Biochemist: Which surface does this 90-residue minibinder cover? The target is a tail terminator from Streptosporangiaceae, or possibly one domain of it.

Target sequence: MVDVEALVATWIEANVDNIRGMSETPANLDALVPVAKVRRVGGPYDGFKADRATVDIDVFDSTRDGAIAAALHVQWALHHRFDRSKVGDAVVCRVETLTSPRPLPYDNTGLRRFGATYRITVHSA

Starting binder: NEFLDNFAEDIKGKSIKEIVKIFRKYMKRLEKFLEDAYKRFEEAEKNGKKSKKENDEAMKRYEEKYQKMWDQLFKAAEKQFSKAMEKEEQ

A model of the two together, with the target as the first chain:
């Protein structure tokens, strides 16, 4: 079974310029922005080869413009580079935007947070 | 929708940096739209012109409209962002 959360976070880190991909926010997040945090929040596994993961992707930056730019870049990359790609032993069959990035509150007021939700269908090669 | 058409025209042919700035301006306009609605409904309830139930239902409709316009705004920005990214790769 493919760890879609780690797959997406690692892929963003490797393939989206100037944006760190991760699954958990560290204590020094403000030193690491722009950051894309990836968390699986659901989605059925069909019991065969396909996983239809629902993932939240939150982007963080120190400015609102930076967070907007990061959100646009991540969404573009997911649809135009990640979708229909092969990553290691995983085939990314489909990327769907379920909820577009929107501003969300965050406890650290020096950071701007935009959250989105995607459906990512992955097939084991 | 004239709001979304104006946004699409404003970002046409712009650099990624300019698209982000224009998007921020339209985000502020949407946020103000909802904020102004809250103020009007709060005043109507305070003056007895509308019940709390009537205001809650109206606010829900305004919130739904705000979210729908937000999604459409972001999709328009992403589309133009995509064109800008293609130019940089050529």
């Amino acid at each position: 079974m493919v760890d879609v959360e780690a797959l997406v976070a690692t892929w963003i880190e490797a393939n989206v310029d100037n944006i760190r991909g991760m699954s958990e926010t560290p204590a020094n997040l403000d030193a690491l922005v722009p950051v894309a945090k990836v968390r699986r929040v659901g989605g059925p596994y069909d019991g065969f080869k396909a996983d239809r993961a629902t993932v939240d992707i939150d982007v963080f930056d120190s400015t609102r413009d930076g967070a907007i730019a990061a959100a646009l870049h991540v969404q573009w990359a997911l649809h135009h580079r990640f979708d229909r790609s092969k990553v290691g032993d995983a085939v990314v069959c489909r990327v769907e935007t379920l909820t577009s990035p929107r501003p969300l509150p965050y406890d650290n007021t020096g950071l701007r947070r935009f959250g989105a939700t995607y459906r990512i269908t992955v097939h084991s090669a | 929708n004239e709001f979304l058409d104006n946004f699409a025209e404003d970002i046409k042919g712009k650099s990624i940096k300019e698209i982000v700035k224009i998007f921020r301006k339209y985000m502020k306009r949407l946020e103000k739209f909802l904020e102004d609605a809250y103020k009007r409904f709060e005043e109507a309830e305070k003056n007895g012109k509308k019940s709390k139930k009537e205001n809650d239902e109206a606010m829900k409709r305004y919130e739904e409209k705000y979210q729908k316009m937000w999604d459409q705004l972001f999709k328009a920005a992403e589309k133009q962002f995509s064109k800008a990214m293609e130019k940089e790769e050529q």

Structural biologist: Mostly one face of a target helix, from Arg64 to Arg81, plus the loop from Ser100 to Pro103 and Phe114 on a strand. The binder lays its second and third helices across that surface. All the structures and binding outcomes here are computed, and none has been measured.

Biochemist: Does the Glu89Asp variant gain or lose affinity compared with the starting design?

Structural biologist: Neither; predicted affinity is conserved. At the end of the binder's third helix, the shorter aspartate keeps the salt bridge that glutamate makes with target Arg81. Binder Ser82 loses a hydrogen bond to target His80 at no evident cost. The starting design remains the incumbent, the best so far.

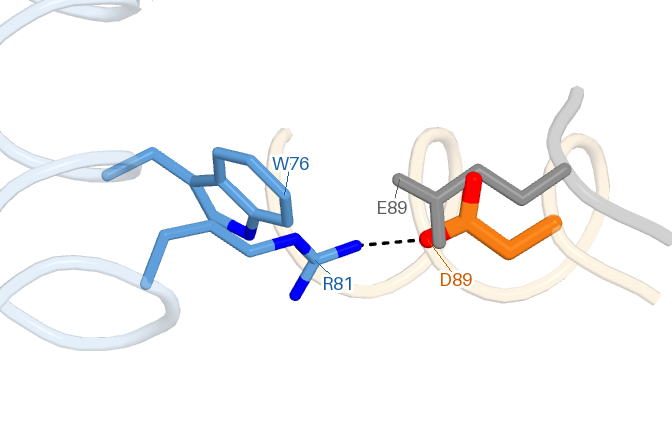
Glu89Asp near target Trp76 and Arg81, with the old side chain gray, the new one orange and target residues blue. Each close-up shows one of several predicted models, with close polar atoms joined by dashes; the text goes by what most predictions agree on, which may be fewer bonds.

Biochemist: Does Glu78Tyr leave affinity intact?

Structural biologist: Predicted affinity actually increases, by a large margin. Glutamate at this third-helix position rests only against target Gln75, whereas tyrosine also reaches Leu72 and Trp76. A broad ring probably suits those hydrophobic side chains better than a carboxylate. Elsewhere, binder Asp71 gains a hydrogen bond to target Ser100 and binder Arg24 settles against target Asp65, while binder Ser82 loses its bond to His80. This variant becomes the incumbent.

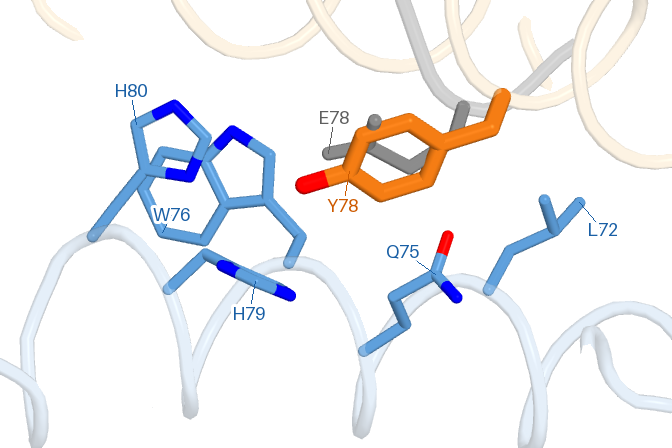
Glu78Tyr with target Leu72, Gln75, Trp76, His79 and His80.

Biochemist: True or false: Tyr78Asn would boost affinity.

Structural biologist: False; predicted affinity goes down sharply. Asparagine keeps the contact with target Trp76 but gives up Leu72 and Gln75, and binder Met85 and Glu89 slip off target His73 and Trp76, respectively. A small polar amide seems unable to cover the patch that the ring spans. Tyr78 stays.

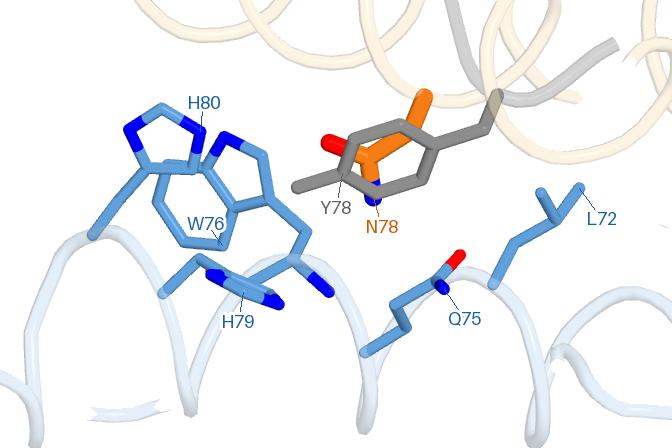
Tyr78Asn with target Leu72, Gln75, Trp76, His79 and His80.

Biochemist: Judge the Phe74Trp variant: does binding drop?

Structural biologist: No, it is predicted to climb. Phenylalanine, a helical turn before Tyr78, sits between Ala71 and Leu72 of the target helix and Ser100 and Pro101 of the target loop. Tryptophan keeps those contacts, extends to target Phe114 and hydrogen-bonds to target Gln75. The indole offers both more surface and an NH donor, and either could account for the gain. Trp74 joins Tyr78 in the incumbent.

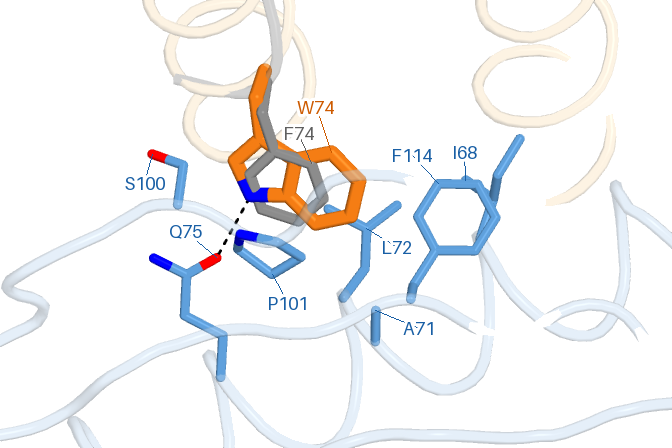
Phe74Trp amid target Ile68, Ala71, Leu72, Gln75, Ser100, Pro101 and Phe114.

Biochemist: Claim: Trp70Val is a better binder than the incumbent. Agree or disagree?

Structural biologist: Agree, it is predicted to bind better. Tryptophan at this third-helix position hydrogen-bonds to the backbone of target Pro101 and lies against Arg102, Pro103 and Phe114, while valine only grazes Arg102 and Pro103. On the second helix, binder Phe23 now reaches Phe114, and binder Met27 trades target Arg64 and Phe114 for Pro103.

The lost contacts don't explain a gain. Perhaps tryptophans at both 70 and 74 crowd the area around Phe114, but that is conjecture. Val70 is carried forward.

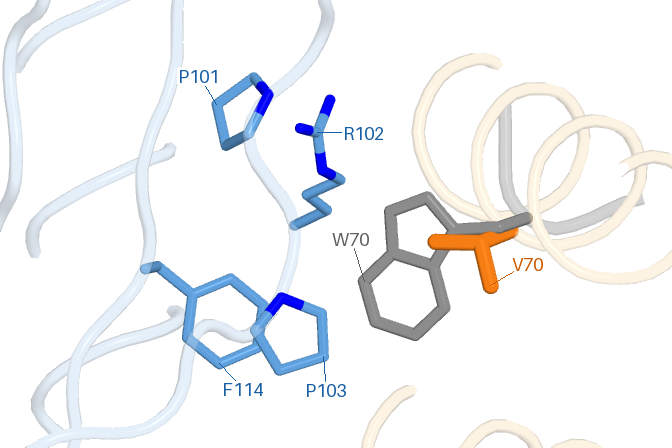
Trp70Val beside target Pro101, Arg102, Pro103 and Phe114.

Biochemist: If Lys28Asp were built, would it beat the incumbent?

Structural biologist: Probably not; they are predicted to be even. Lysine, on the second helix, has no lasting contact with the target, while aspartate forms a salt bridge with target Arg64. Binder Glu31 already pairs with that arginine, so another acid may add little. Lys28 stays.

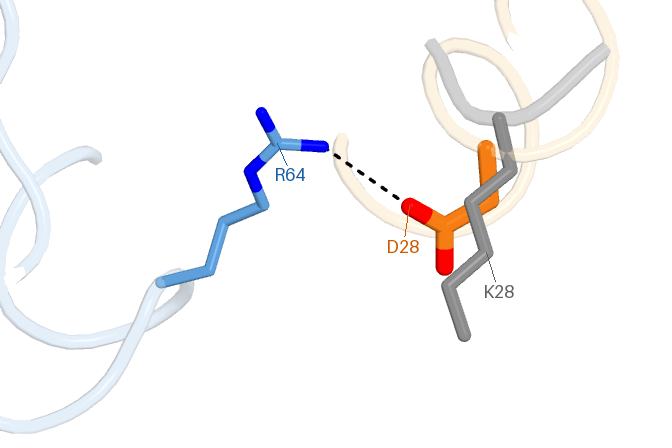
Lys28Asp near target Arg64.

Biochemist: Does Tyr78Leu gain or lose affinity?

Structural biologist: It loses a great deal of predicted affinity. Leucine still touches target Gln75 and Trp76 but misses Leu72. Binder Phe23, Met85 and Glu89 also lose contacts, with target Phe114, His73 and Trp76, respectively. Hydrophobicity alone seems insufficient here, since leucine shares with glutamate and asparagine a failure to reach Leu72. The incumbent keeps Tyr78.

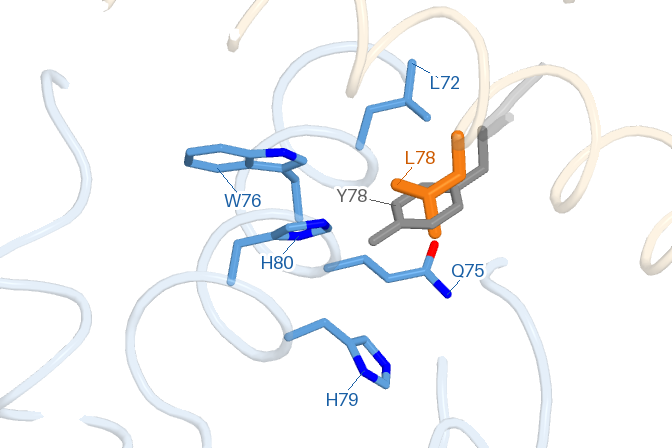
Tyr78Leu with target Leu72, Gln75, Trp76, His79 and His80.

Biochemist: Is affinity intact after Ser82Val?

Structural biologist: Yes, predicted affinity is intact. Serine, further along the third helix, only brushes target Trp76 and His80, and valine sits more firmly against His80. Binder Val70 gains contact with target Arg102, but binder Met85 leaves target His73, so the small changes may cancel. Ser82 stays.

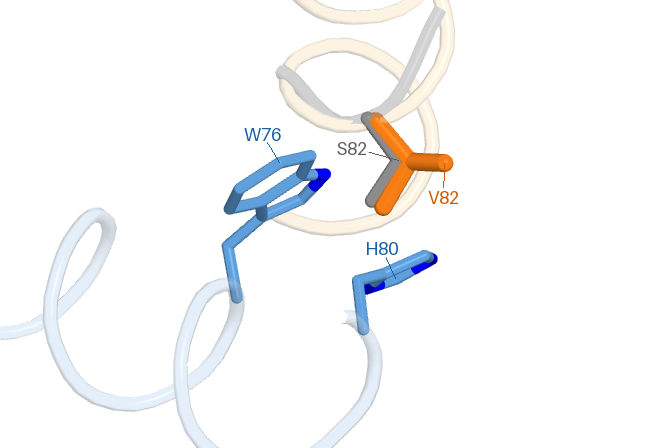
Ser82Val beside target Trp76 and His80.

Biochemist: True or false: Tyr78Phe would raise affinity.

Structural biologist: False; predicted affinity stays level. Phenylalanine covers target Leu72, Gln75 and Trp76 just as tyrosine does. This substitution removes only the hydroxyl, so the aromatic ring appears to be what matters at this position. With nothing gained, Tyr78 remains.

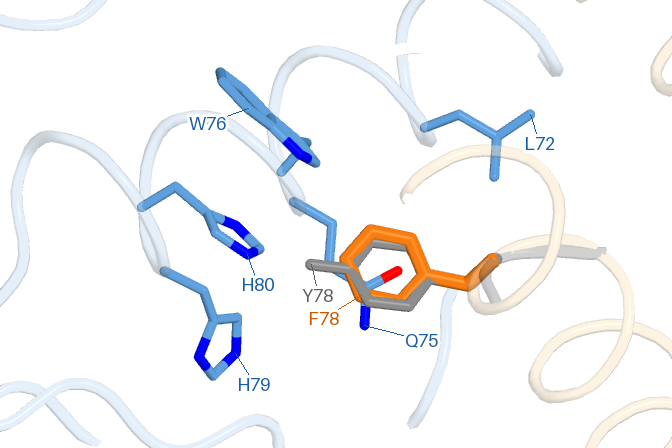
Tyr78Phe with target Leu72, Gln75, Trp76, His79 and His80.

Biochemist: Does binding drop with Met85Tyr?

Structural biologist: No, it holds steady in the predictions. Both side chains lie against target His73 and Trp76, late in the binder's third helix, while binder Glu86 replaces Glu89 as a neighbor of Trp76. The ring reaches no new partner, which may be why it offers no advantage. Met85 stays.

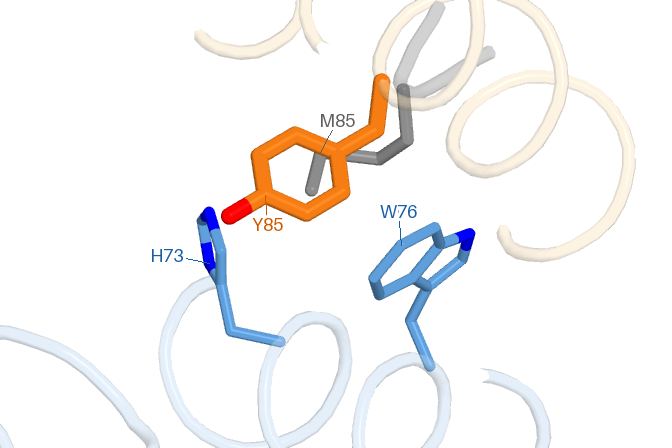
Met85Tyr against target His73 and Trp76.

Biochemist: Claim: Met27Ala binds better than the incumbent. Do you agree?

Structural biologist: I disagree; predicted binding is about equal. Methionine reaches from the second helix to target Pro103, and alanine is too short to keep any steady contact. Cutting a side chain back to a methyl group tests its contribution, and this one seems minor. The incumbent retains Met27.

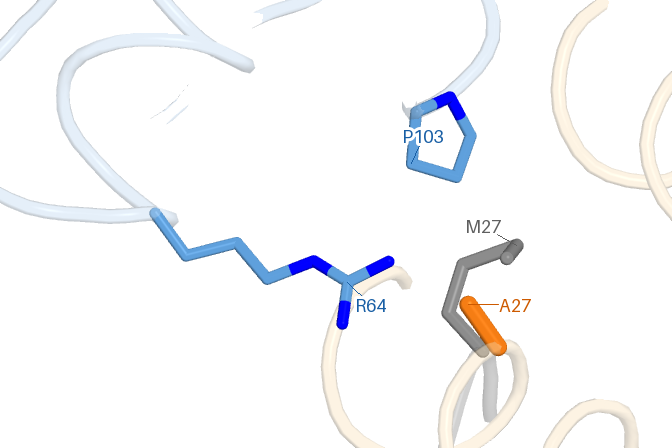
Met27Ala with target Arg64 and Pro103.

Biochemist: Would a Lys21Arg variant outdo the incumbent?

Structural biologist: Probably not; the predictions put them level. Either side chain on the second helix only skims target Asp65. The charges are complementary, but neither forms a salt bridge, and binder Arg24 already supplies one. Lys21 stays.

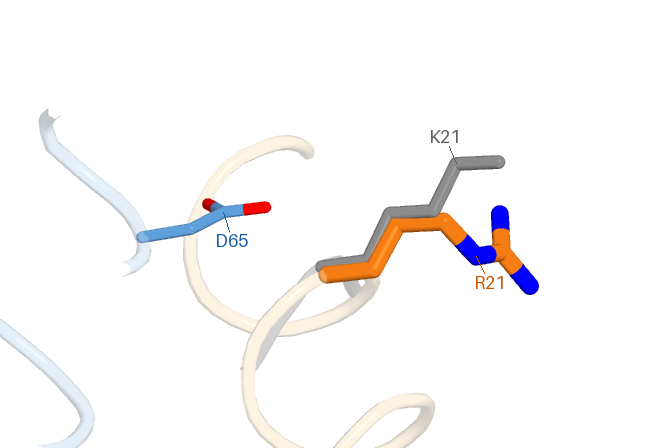
Lys21Arg near target Asp65.

Biochemist: Is affinity gained or lost with Glu89Ile?

Structural biologist: Neither; it is predicted to be conserved. Isoleucine keeps glutamate's contact with target Trp76 but cannot form the salt bridge with Arg81. Together with the aspartate variant, that suggests the ion pair at this helix end is worth little, perhaps because water competes for it. Glu89 remains.

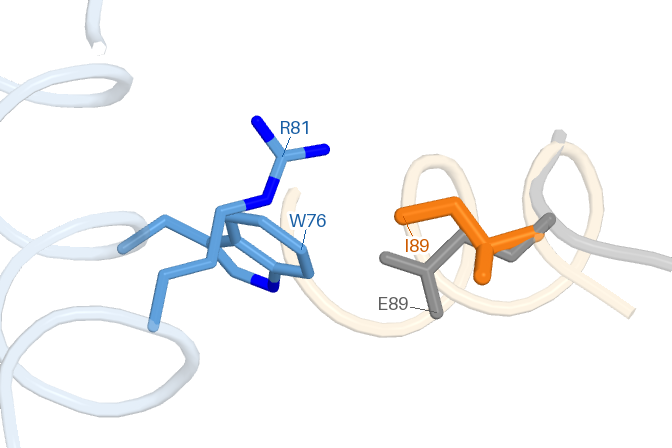
Glu89Ile near target Trp76 and Arg81.

Biochemist: Does Phe23Met preserve affinity?

Structural biologist: Yes, predicted affinity is preserved. Phenylalanine on the second helix touches target Ile68 and Phe114, and methionine keeps only Ile68. Binder Met27 moves from target Pro103 to Phe114, however, and may be compensating. Phe23 stays.

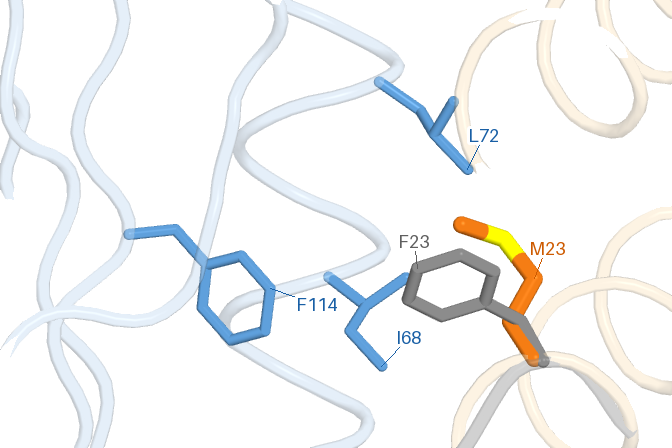
Phe23Met with target Ile68, Leu72 and Phe114.

Biochemist: True or false: Ala77Leu would strengthen binding.

Structural biologist: False; predicted binding stays level. Alanine on the third helix is barely within reach of target Leu72, and leucine makes full contact, though binder Val20 loses its contact with target Ala69. Binder Trp74, Tyr78 and Phe81 already surround Leu72, so there may be little left to bury. Ala77 stays.

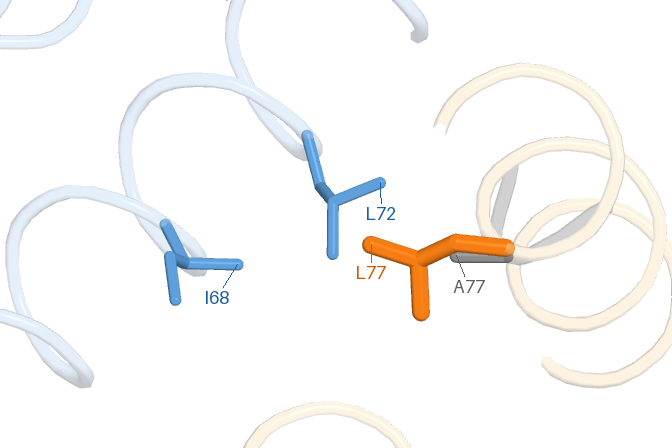
Ala77Leu beside target Ile68 and Leu72.

Biochemist: Judge Phe81Trp: does binding fall?

Structural biologist: No, it is predicted to hold steady. Both rings reach from the third helix to target Leu72, His73 and Trp76, and binder Glu89 drifts off Trp76 in the variant. Unlike at position 74, the indole finds no additional partner or hydrogen bond, which may explain the tie. Phe81 stays.

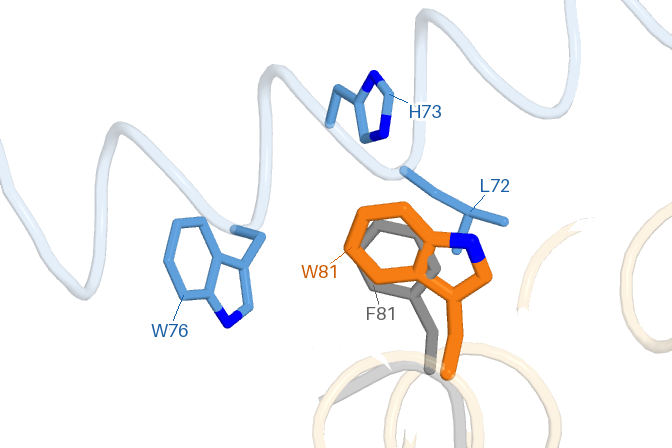
Phe81Trp against target Leu72, His73 and Trp76.

Biochemist: Claim: Gln67Glu improves on the incumbent. Agree or disagree?

Structural biologist: Disagree; it is predicted to bind about equally. Glutamine, earlier in the third helix, just grazes target Arg102. Glutamate could in principle pair with that arginine, but it makes no stable target contact in the model. Gln67 stays.

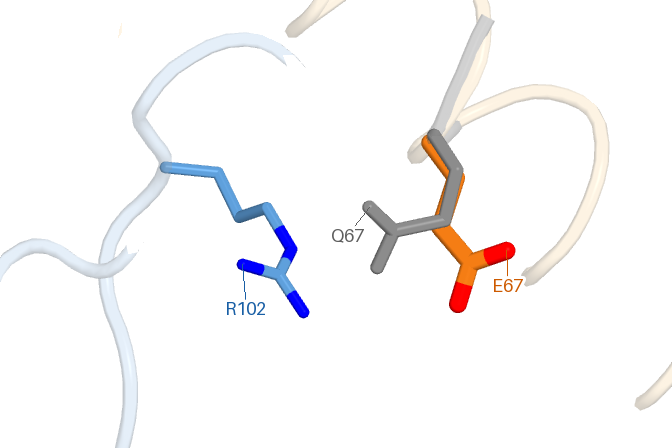
Gln67Glu near target Arg102.

Biochemist: Which design comes out best overall?

Structural biologist: The one carrying Glu78Tyr, Phe74Trp and Trp70Val. It is predicted to bind far better than the starting design, and its interface is modelled with confidence.

Final binder: NEFLDNFAEDIKGKSIKEIVKIFRKYMKRLEKFLEDAYKRFEEAEKNGKKSKKENDEAMKRYEEKYQKMVDQLWKAAYKQFSKAMEKEEQ

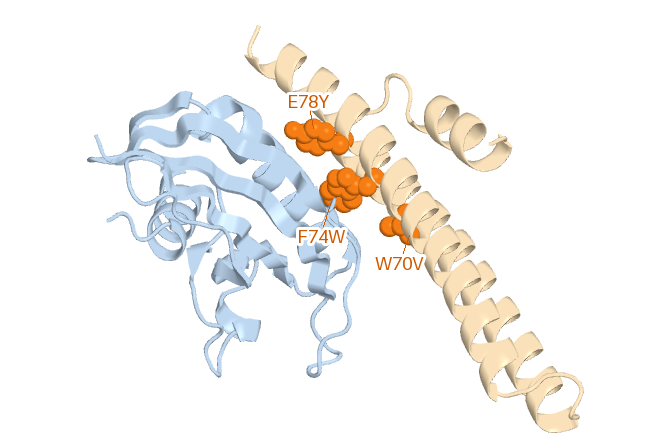
The whole final complex, with the target pale blue, the binder pale orange and side chains that differ from the start as orange spheres.

Biochemist: So what does this target want from a binder?

Structural biologist: The predictions favor a row of aromatic side chains along the target helix. Binder position 78 needs a ring, tyrosine or phenylalanine, spanning target Leu72, Gln75 and Trp76. At 74 they favor tryptophan, which bridges the helix, the loop and Phe114 and hydrogen-bonds to Gln75. Either phenylalanine or tryptophan serves at 81, and methionine or tyrosine at 85, over target His73 and Trp76.

On the second helix, binder Val20 and Phe23 give hydrophobic cover to target Ile68, with methionine also tolerated at 23. Binder Arg24 and Glu31 pair with target Asp65 and Arg64, and binder Asp71 hydrogen-bonds to target Ser100, though Val20 and these polar residues are never varied, so their worth is untested.

The predictions argue against glutamate, asparagine or leucine at 78, and against tryptophan at 70 when 74 is also tryptophan, where valine does better. They give little reason to add charge pairs at the rim or bulk around target residues that are already covered.